Mutating a nanobody against an antirestriction protein

The surface this nanobody covered on its target, an antirestriction protein, was made of several helices, a short stretch of strand with its loop, and the end of the chain. It mixed aromatic side chains with both acidic and basic ones.

The target sequence: MKQTFGQVFNTHPLLETHFYNMADRVSGGDYKGGSWNDSEPSEGVLYAKLNSPQEKIKATNPAAYVETEVSTDAFSIVVNLYFWSDLSFQLTGELKELAIKRFHALRDWAVNEHPDAGDIYQLTD

The starting nanobody: DVQLVESGGGLVNPGGSLRLSCAASGRTFRIHAMGWFRQAPGKEREFVVAISRLGRTKDAVSLEGRFTISRDNAKNTVYLQINSLRPEDTAVYYCASSEGIPGFGYYKPSRYDYWGQGTLVTVSS

Here is the predicted structure of the unmutated complex.
Amino acid sequence: MKQTFGQVFNTHPLLETHFYNMADRVSGGDYKGGSWNDSEPSEGVLYAKLNSPQEKIKATNPAAYVETEVSTDAFSIVVNLYFWSDLSFQLTGELKELAIKRFHALRDWAVNEHPDAGDIYQLTD
Amino acid sequence: DVQLVESGGGLVNPGGSLRLSCAASGRTFRIHAMGWFRQAPGKEREFVVAISRLGRTKDAVSLEGRFTISRDNAKNTVYLQINSLRPEDTAVYYCASSEGIPGFGYYKPSRYDYWGQGTLVTVSS
Repeated sequence: MKQTFGQVFNTHPLLETHFYNMADRVSGGDYKGGSWNDSEPSEGVLYAKLNSPQEKIKATNPAAYVETEVSTDAFSIVVNLYFWSDLSFQLTGELKELAIKRFHALRDWAVNEHPDAGDIYQLTD
Repeated sequence: DVQLVESGGGLVNPGGSLRLSCAASGRTFRIHAMGWFRQAPGKEREFVVAISRLGRTKDAVSLEGRFTISRDNAKNTVYLQINSLRPEDTAVYYCASSEGIPGFGYYKPSRYDYWGQGTLVTVSS
């Protein structure tokens, strides 16, 4: 079953707030807002993609001592991975299963196909 | 389906050292973050140290660097080196693994999906 981010957030409005809070945390405050649109670069691979005037954004993984400036698209992917991973730990039932599926599909595609795979890999270590 | 089996616990004198092992079986060891936790009688399970897929480590500051984690992906094994043992280190030590991103919560037991049965370390008083 495929659901857009708009559909997920309409059904579960608190998740939308959590998503934006995650973007702020991953950026260490460098994220300045923008609009997020659904992206499906490959069948079954879905993420919310940030549309922002910022071409590069700082992203952090404090657990792995990583802090680096990445493309806005790579930043988007990292935020999505953190979001779904976090939900997979906290939720149960159908939402947990959705989070697990979204996380693994996106991670596998990103580390194998994305031009910034190296940065994404380090930031989601 | 990851199975974790700890070994190497036992009775030791204060000031001594001990090396614990955690043998992992199942299909995904090398893509998991790993951690060690401990639980003393009557207390909550507490974080000791963690290691990422890429070998980056975080330890509990209160343990003053006496605990070192390492991993050997060829042997599917994680180690815990404990130095300068004190009676308050007496506890059951648990190995844990996470399929997701422990992220900002790397010290939380809820961020780890699979757990071993534990190995007892007793430091004489």

Residues are numbered sequentially along each chain, with no antibody numbering scheme. All structures and binding outcomes here were computed, and none was measured. Each design was built on the current lead, initially the starting nanobody, and compared with it.

The first design combined Ser52Ala and Leu54Phe in the binder's CDR2 loop. Ser52 had hydrogen bonded to the target's Asp125, while Leu54 lay against target Tyr121 and Asp125 and bonded to the latter through its backbone. With these mutations, the binder was predicted to grip the target less well. It had no reliable docked position, so the new contacts were unknown. Losing the serine hydroxyl or adding a bulky ring could each have hurt.

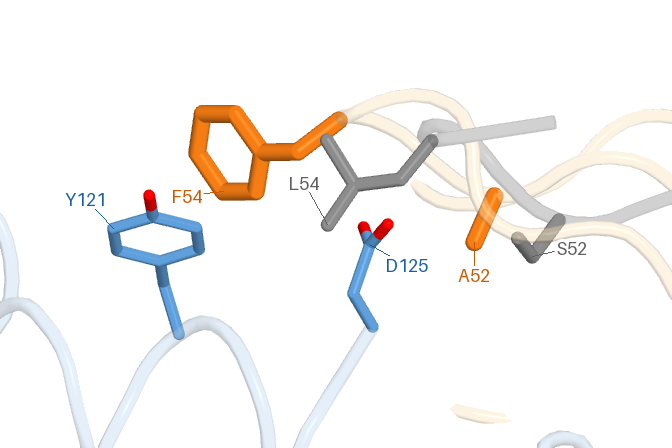
Ser52Ala and Leu54Phe near target Tyr121 and Asp125, with old side chains in gray, new ones in orange and target residues in blue. These views use one predicted model apiece and draw its polar contacts as dashes; some don't hold up in repeat predictions, and the text doesn't count them.

Next came Ser52Ile with Arg111Thr. Alongside the serine's bond to Asp125, this touched CDR3, where Arg111 had formed a salt bridge with target Asp86 and rested on target Phe89. My read of the prediction was a large loss in affinity. The binder could not be placed with confidence. Isoleucine has no hydroxyl and threonine lacks arginine's reach and charge, so either might have been responsible.

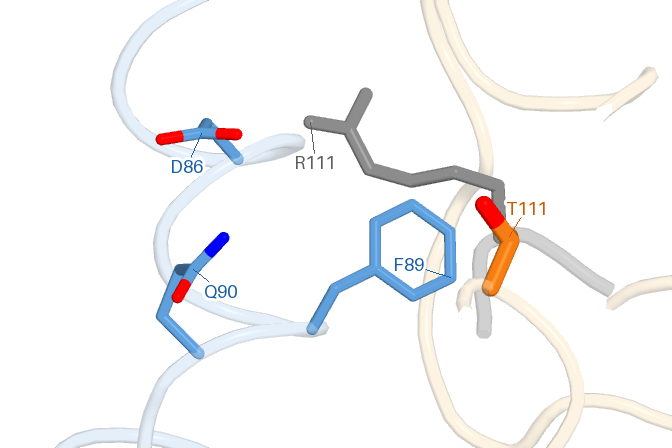
Arg111Thr beside target Asp86, Phe89 and Gln90.

Another design paired Arg56Phe with Ile101Phe. In CDR2, Arg56 had touched target Ala64 and made a salt bridge to Asp125. In CDR3, Ile101 had nestled among target Leu81, Tyr82, Ser85, Phe103 and Thr124, its backbone hydrogen bonded to Ser85. In the modelled comparison, this variant performed worse than the current lead. Its placement was uncertain, but a missing charge and an overfilled pocket were both plausible causes.

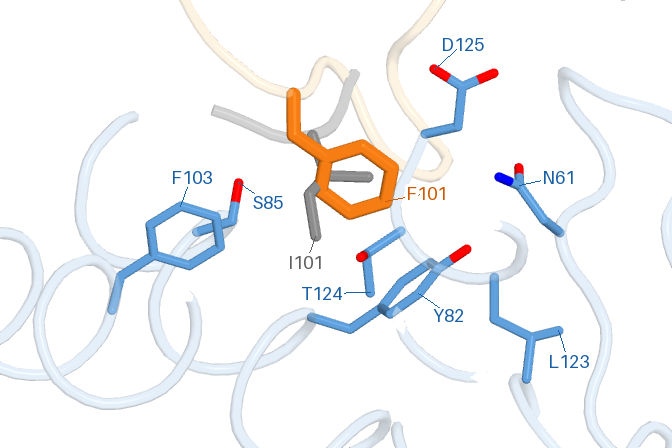
Ile101Phe among target Tyr82, Ser85, Phe103 and Thr124.

Ile101Tyr was then tried alone, replacing the branched side chain in that same pocket. The binder bearing it was expected to engage the target far less tightly than the current lead. No trustworthy complex emerged. As a single mutation, this tied the loss to position 101, and suggested a pocket shaped for isoleucine that could not accommodate a large ring with a polar tip.

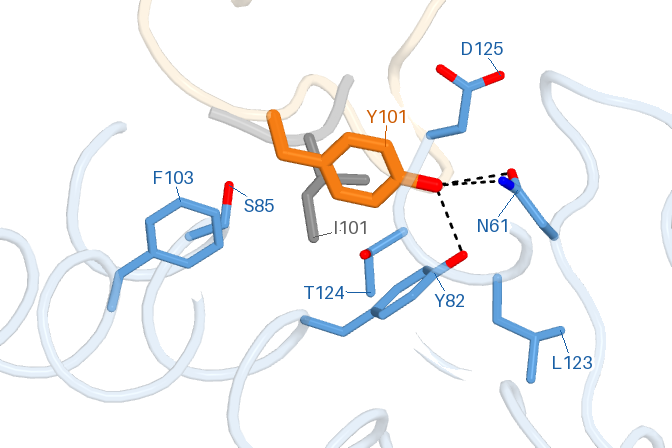
Ile101Tyr among target Tyr82, Ser85, Phe103 and Thr124.

Arg56Ile and Lys58Leu exchanged CDR2 charges for hydrocarbon. Arg56 had paired with target Asp125, and Lys58 had lain along target Ala63 and Tyr65, hydrogen bonding to the tyrosine. Judged against the current lead, the mutations diminished predicted binding. The docking was too uncertain to read, though neither new side chain could have supplied the polar interactions of the old ones.

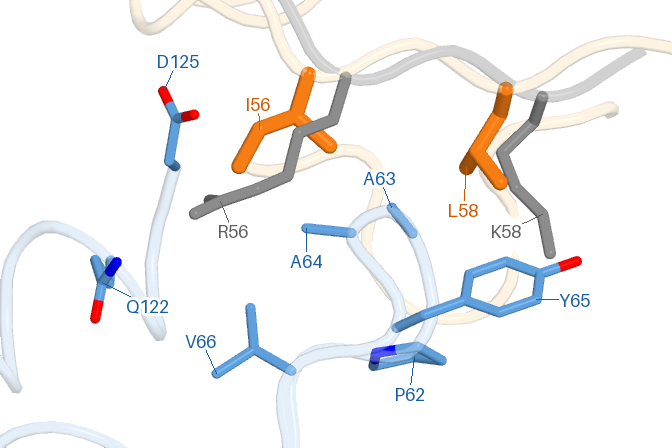
Arg56Ile and Lys58Leu near target Ala63, Ala64, Tyr65 and Asp125.

The following design carried Leu54Pro and Ile101Leu. Leu54 had offered a backbone hydrogen bond to target Asp125, and Ile101 had filled the pocket by target Tyr82 and Phe103. With both in place, the complex was computed to be much less stable, and it had no dependable geometry. Proline lacks a backbone NH to donate, and leucine branches differently from isoleucine, but their effects could not be separated.

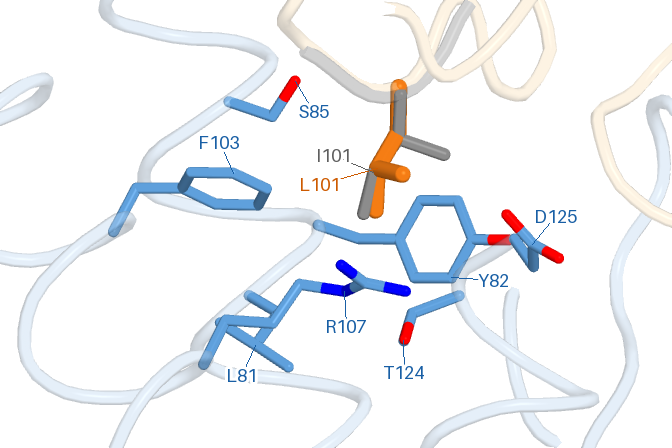
Ile101Leu among target Leu81, Tyr82, Ser85, Phe103 and Thr124.

His32Leu was then combined with Leu54Gly. His32, in CDR1, had made no steady contact, whereas Leu54 had leaned on target Tyr121 and Asp125. This binder was predicted to grip the target better, and it became the current lead. Leu32 now lay against target Phe103 and Arg107, and the Gly54 backbone hydrogen bonded to both Tyr121 and Asp125. Binder Arg30 also reached target His104, while binder Arg53 lost a backbone bond to Asp125. A new hydrophobic contact and a more accommodating CDR2 backbone may both have helped.

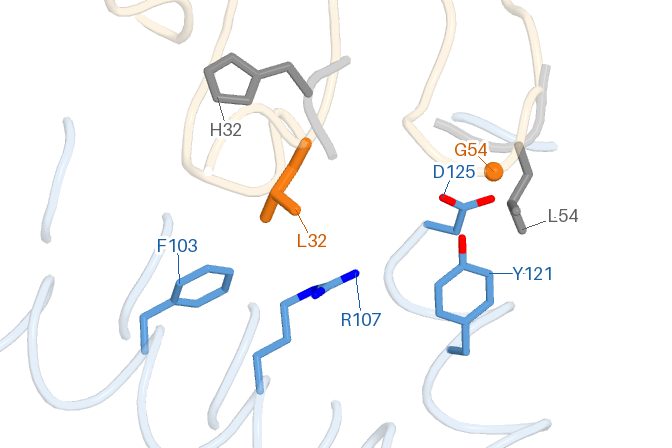
His32Leu and Leu54Gly with target Phe103, Arg107, Tyr121 and Asp125.

Phe29Ser changed a CDR1 residue that had no lasting contact with the target. I read the prediction as probably no real difference, and the current lead was kept. Ser29 stayed clear of the target too, which likely explained the indifference, although binder Glu99 picked up a backbone hydrogen bond to target His104.

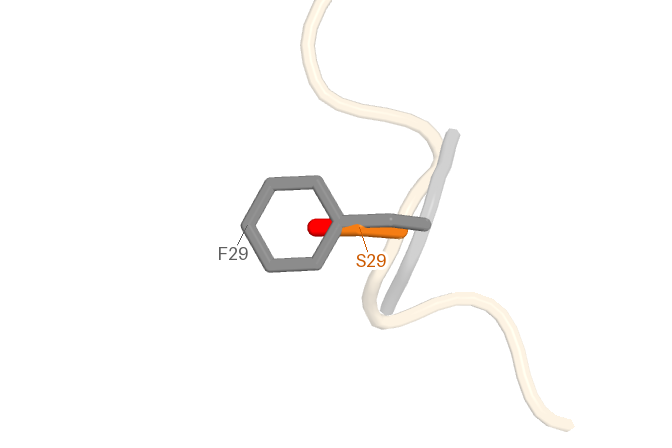
Phe29Ser, with no target residue near enough to be drawn.

Leu32Ala and Arg111Gly trimmed side chains in separate loops. Leu32 had covered target Phe103 and Arg107, and Arg111 had met target Asp86 and Phe89. The variant performed far worse than the current lead in the calculations. No convincing docked arrangement was found. Both mutations removed material that had touched the target, and glycine also gave up a charge, so the cost may have been shared.

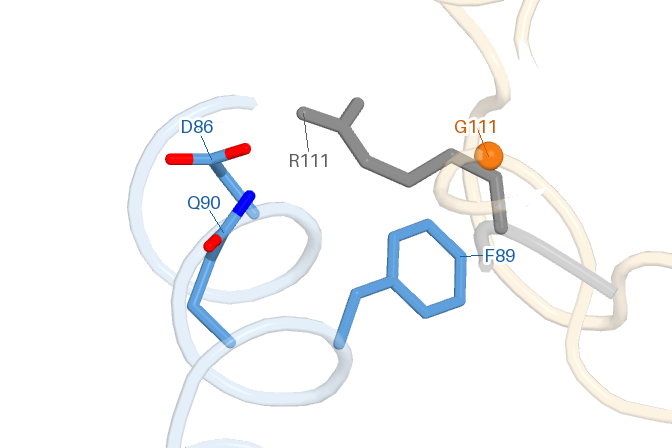
Arg111Gly beside target Asp86, Phe89 and Gln90.

Ser52Glu with Arg111Tyr revisited the binder residues that had bonded to target Asp125 and Asp86, respectively. This binder was modelled as engaging the target much less tightly than the current lead. Its position was unresolved. Glutamate would have put a negative charge beside Asp125, and tyrosine could not form a salt bridge with Asp86, making both reasonable suspects.

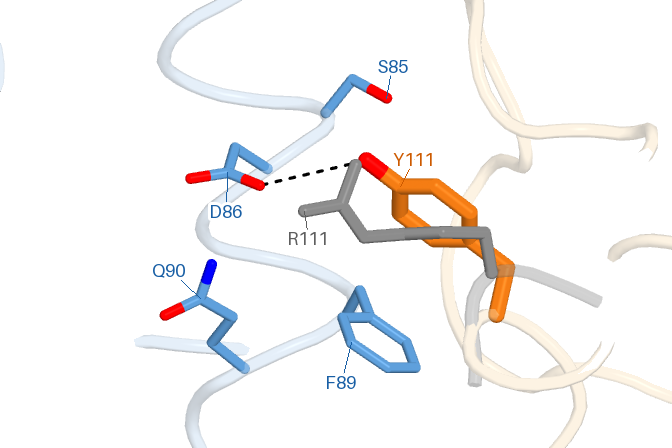
Arg111Tyr near target Ser85, Asp86, Phe89 and Gln90.

Gly54Asn and Lys58Arg were tried together. The glycine backbone had bonded to target Tyr121 and Asp125, and the lysine had touched and hydrogen bonded to target Tyr65. Relative to the current lead, the pair reduced predicted binding. Asn54 touched both of glycine's partners but kept only the backbone bond to Asp125. Arg58 retained Tyr65, touched target Ala63 and bonded to the backbone of target Pro62, while binder Arg56 bonded to that of target Ala64. These additions did not explain a loss, though position 54 may have done best without a side chain.

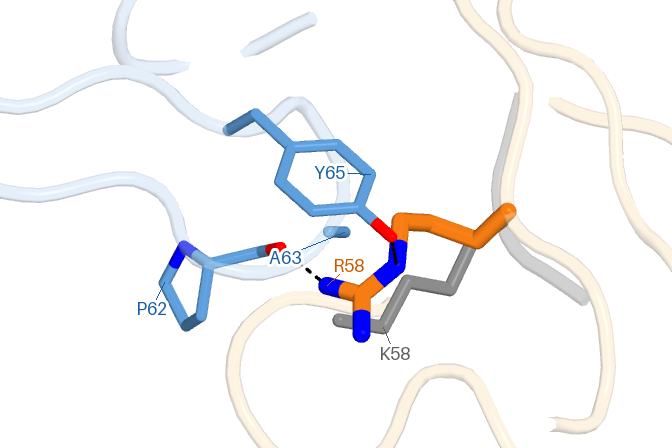
Lys58Arg alongside target Pro62, Ala63 and Tyr65.

Leu32Glu and Gly54His altered the leucine on target Phe103 and Arg107 and the glycine beside target Tyr121 and Asp125. With these changes, the complex was expected to be far less stable. The binder found no well-defined seat. Glutamate might have paired with Arg107 but would have suited Phe103 poorly, and histidine may have crowded the space around position 54.

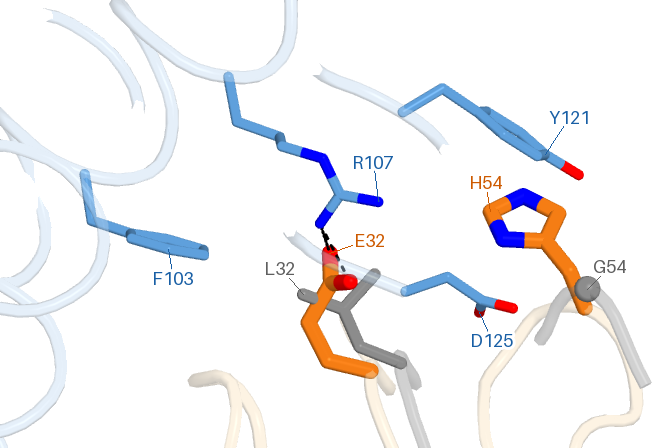
Leu32Glu and Gly54His near target Phe103, Arg107, Tyr121 and Asp125.

Phe104Leu was a single mutation in the binder's CDR3, where the ring had touched target Met22, Arg25, Val26, Pro62 and Tyr82. With it, the binder was predicted to grip the target far better, making this the current lead. Leu104 touched only target Pro62 and Ala63. Binder Arg56 and Lys58 gained hydrogen bonds to the target backbone at Ala64 and Ala63, and binder Glu99 gained one to target His104. Meanwhile binder Arg111 lost its salt bridge, Tyr106 left target Ala63, and Lys58 stopped resting on target Tyr65. The contacts did not readily explain so large a gain, but the smaller side chain may have let the loops settle more comfortably.

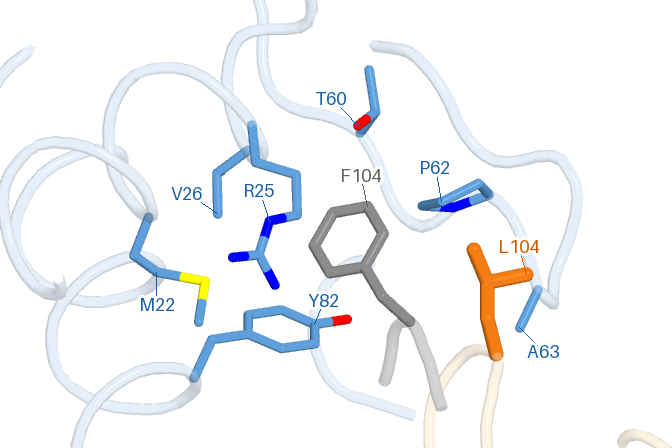
Phe104Leu with target Met22, Arg25, Val26, Pro62, Ala63 and Tyr82.

Leu32Tyr and Ser52Thr enlarged the residue on target Phe103 and Arg107 and the one bonded to target Asp125. My reading of the prediction was a steep drop in affinity. Yet both kept their contacts, and Tyr32 added a hydrogen bond to the backbone of target Thr124. Binder Arg56 switched its backbone partner from Ala64 to Asp125, binder Asp113 formed a salt bridge with target Lys96, and binder Ile101 lost target Leu81. The extra bulk may have shifted the binder, though these changes hardly accounted for the size of the drop.

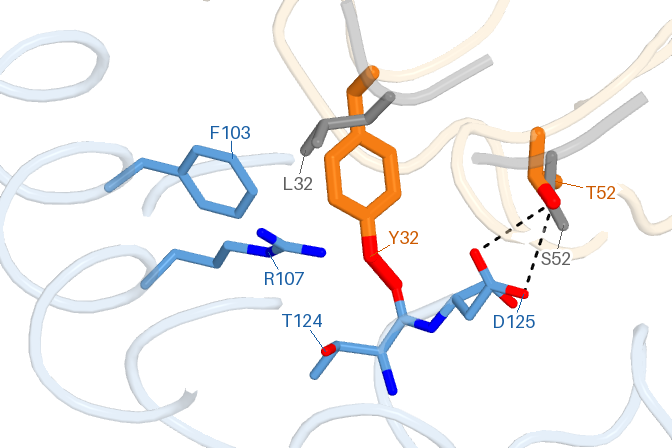
Leu32Tyr and Ser52Thr with target Phe103, Arg107, Thr124 and Asp125.

Ser52Arg and Ile101Ser replaced the hydroxyl next to target Asp125 and the side chain in the pocket by target Tyr82 and Phe103. The variant's computed performance was far below that of the current lead, and no binding mode could be trusted. Arginine may have been too large despite its complementary charge, while serine would have left the pocket mostly empty.

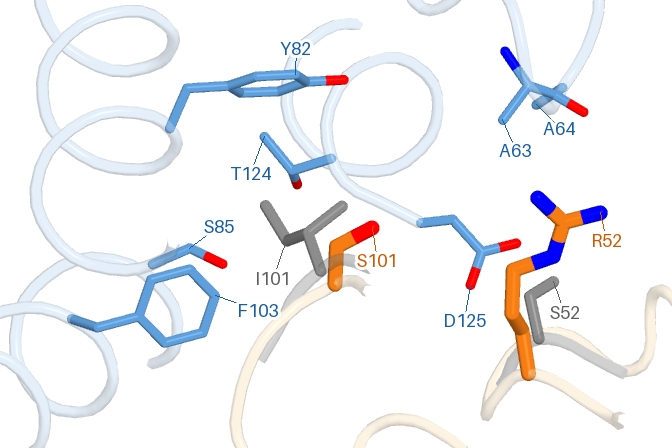
Ser52Arg and Ile101Ser near target Tyr82, Ser85, Phe103, Thr124 and Asp125.

Pro102Met and Arg111Leu both fell in CDR3. Pro102 had only grazed target Phe89, and Arg111 now rested on that ring without its salt bridge. The binder bearing them was predicted to engage the target far less tightly. Met102 found no steady partner, Leu111 still touched Phe89, and binder Glu99 lost its bond to target His104. Proline may have been holding the loop in shape, or the positive charge near target Asp86 may still have mattered.

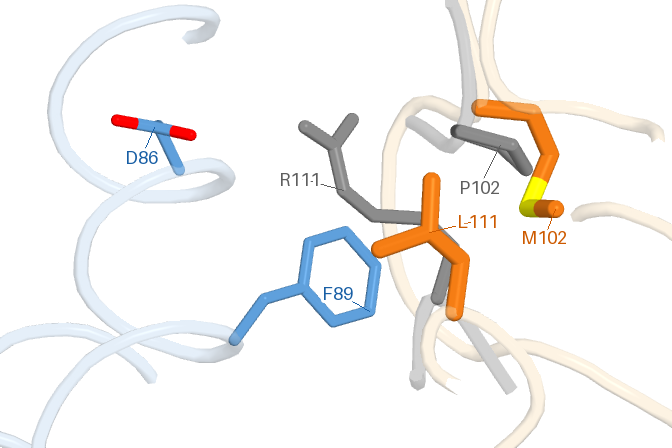
Pro102Met and Arg111Leu near target Asp86 and Phe89.

Phe29Ser returned alongside Ala33Leu, both at CDR1 positions with no steady target contact. Judged against the current lead, the pair improved predicted binding and was carried forward. Neither new residue settled against the target. Instead, binder Pro102 reached target Asp125 and Leu104 moved from target Pro62 onto Tyr82 and Ser85, while Arg56 and Glu99 lost their backbone-mediated bonds to target Ala64 and His104. Leu33 may have repositioned CDR3 from within, since Phe29Ser had made little difference on an earlier lead, but Ala33Leu was never tried alone.

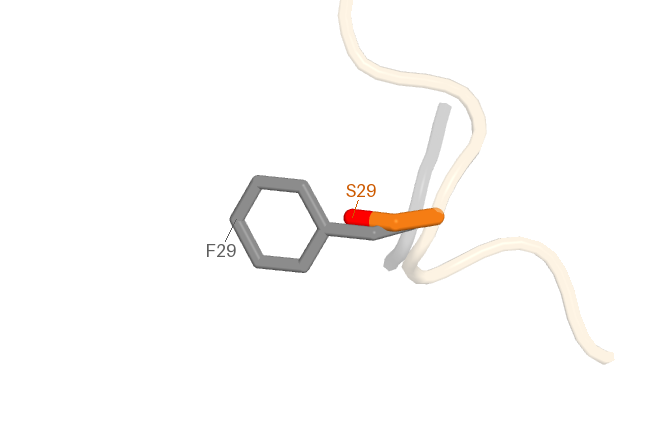
Phe29Ser, with no target residue close enough to appear.

That design was the best overall, carrying Phe29Ser, His32Leu, Ala33Leu, Leu54Gly and Phe104Leu. It had a confidently modelled interface and was predicted to bind far better than the starting nanobody.

The final sequence: DVQLVESGGGLVNPGGSLRLSCAASGRTSRILLMGWFRQAPGKEREFVVAISRGGRTKDAVSLEGRFTISRDNAKNTVYLQINSLRPEDTAVYYCASSEGIPGLGYYKPSRYDYWGQGTLVTVSS

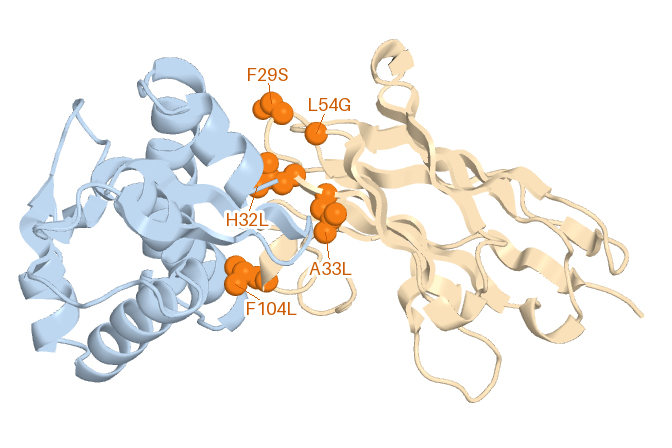
The whole final complex, with the target in pale blue, the binder in pale orange and side chains that differ from the start as orange spheres.

For this target, the predictions favored isoleucine at binder position 101, in the pocket lined by target Leu81, Tyr82, Ser85, Phe103 and Thr124. They also favored leucine at 104, near target Tyr82, Ser85 and Asp86, and at 32, against target Phe103 and Arg107. Around target Asp125, the preferred arrangement was a small hydroxyl from Ser52, a bare backbone at Gly54 and a positive charge from Arg56. Binder Lys58 bonded to the backbone of target Ala63, and Arg111 lay on target Phe89, its salt bridge to Asp86 present again in the final model.

The predictions argued against aromatic rings at binder positions 101 and 104, side chains at 54, replacing Ser52 or Leu32, and removing the charges at 56, 58 and 111. Most of those warnings came from paired mutations, so the evidence was firmest for choosing isoleucine over tyrosine at 101 and leucine over phenylalanine at 104.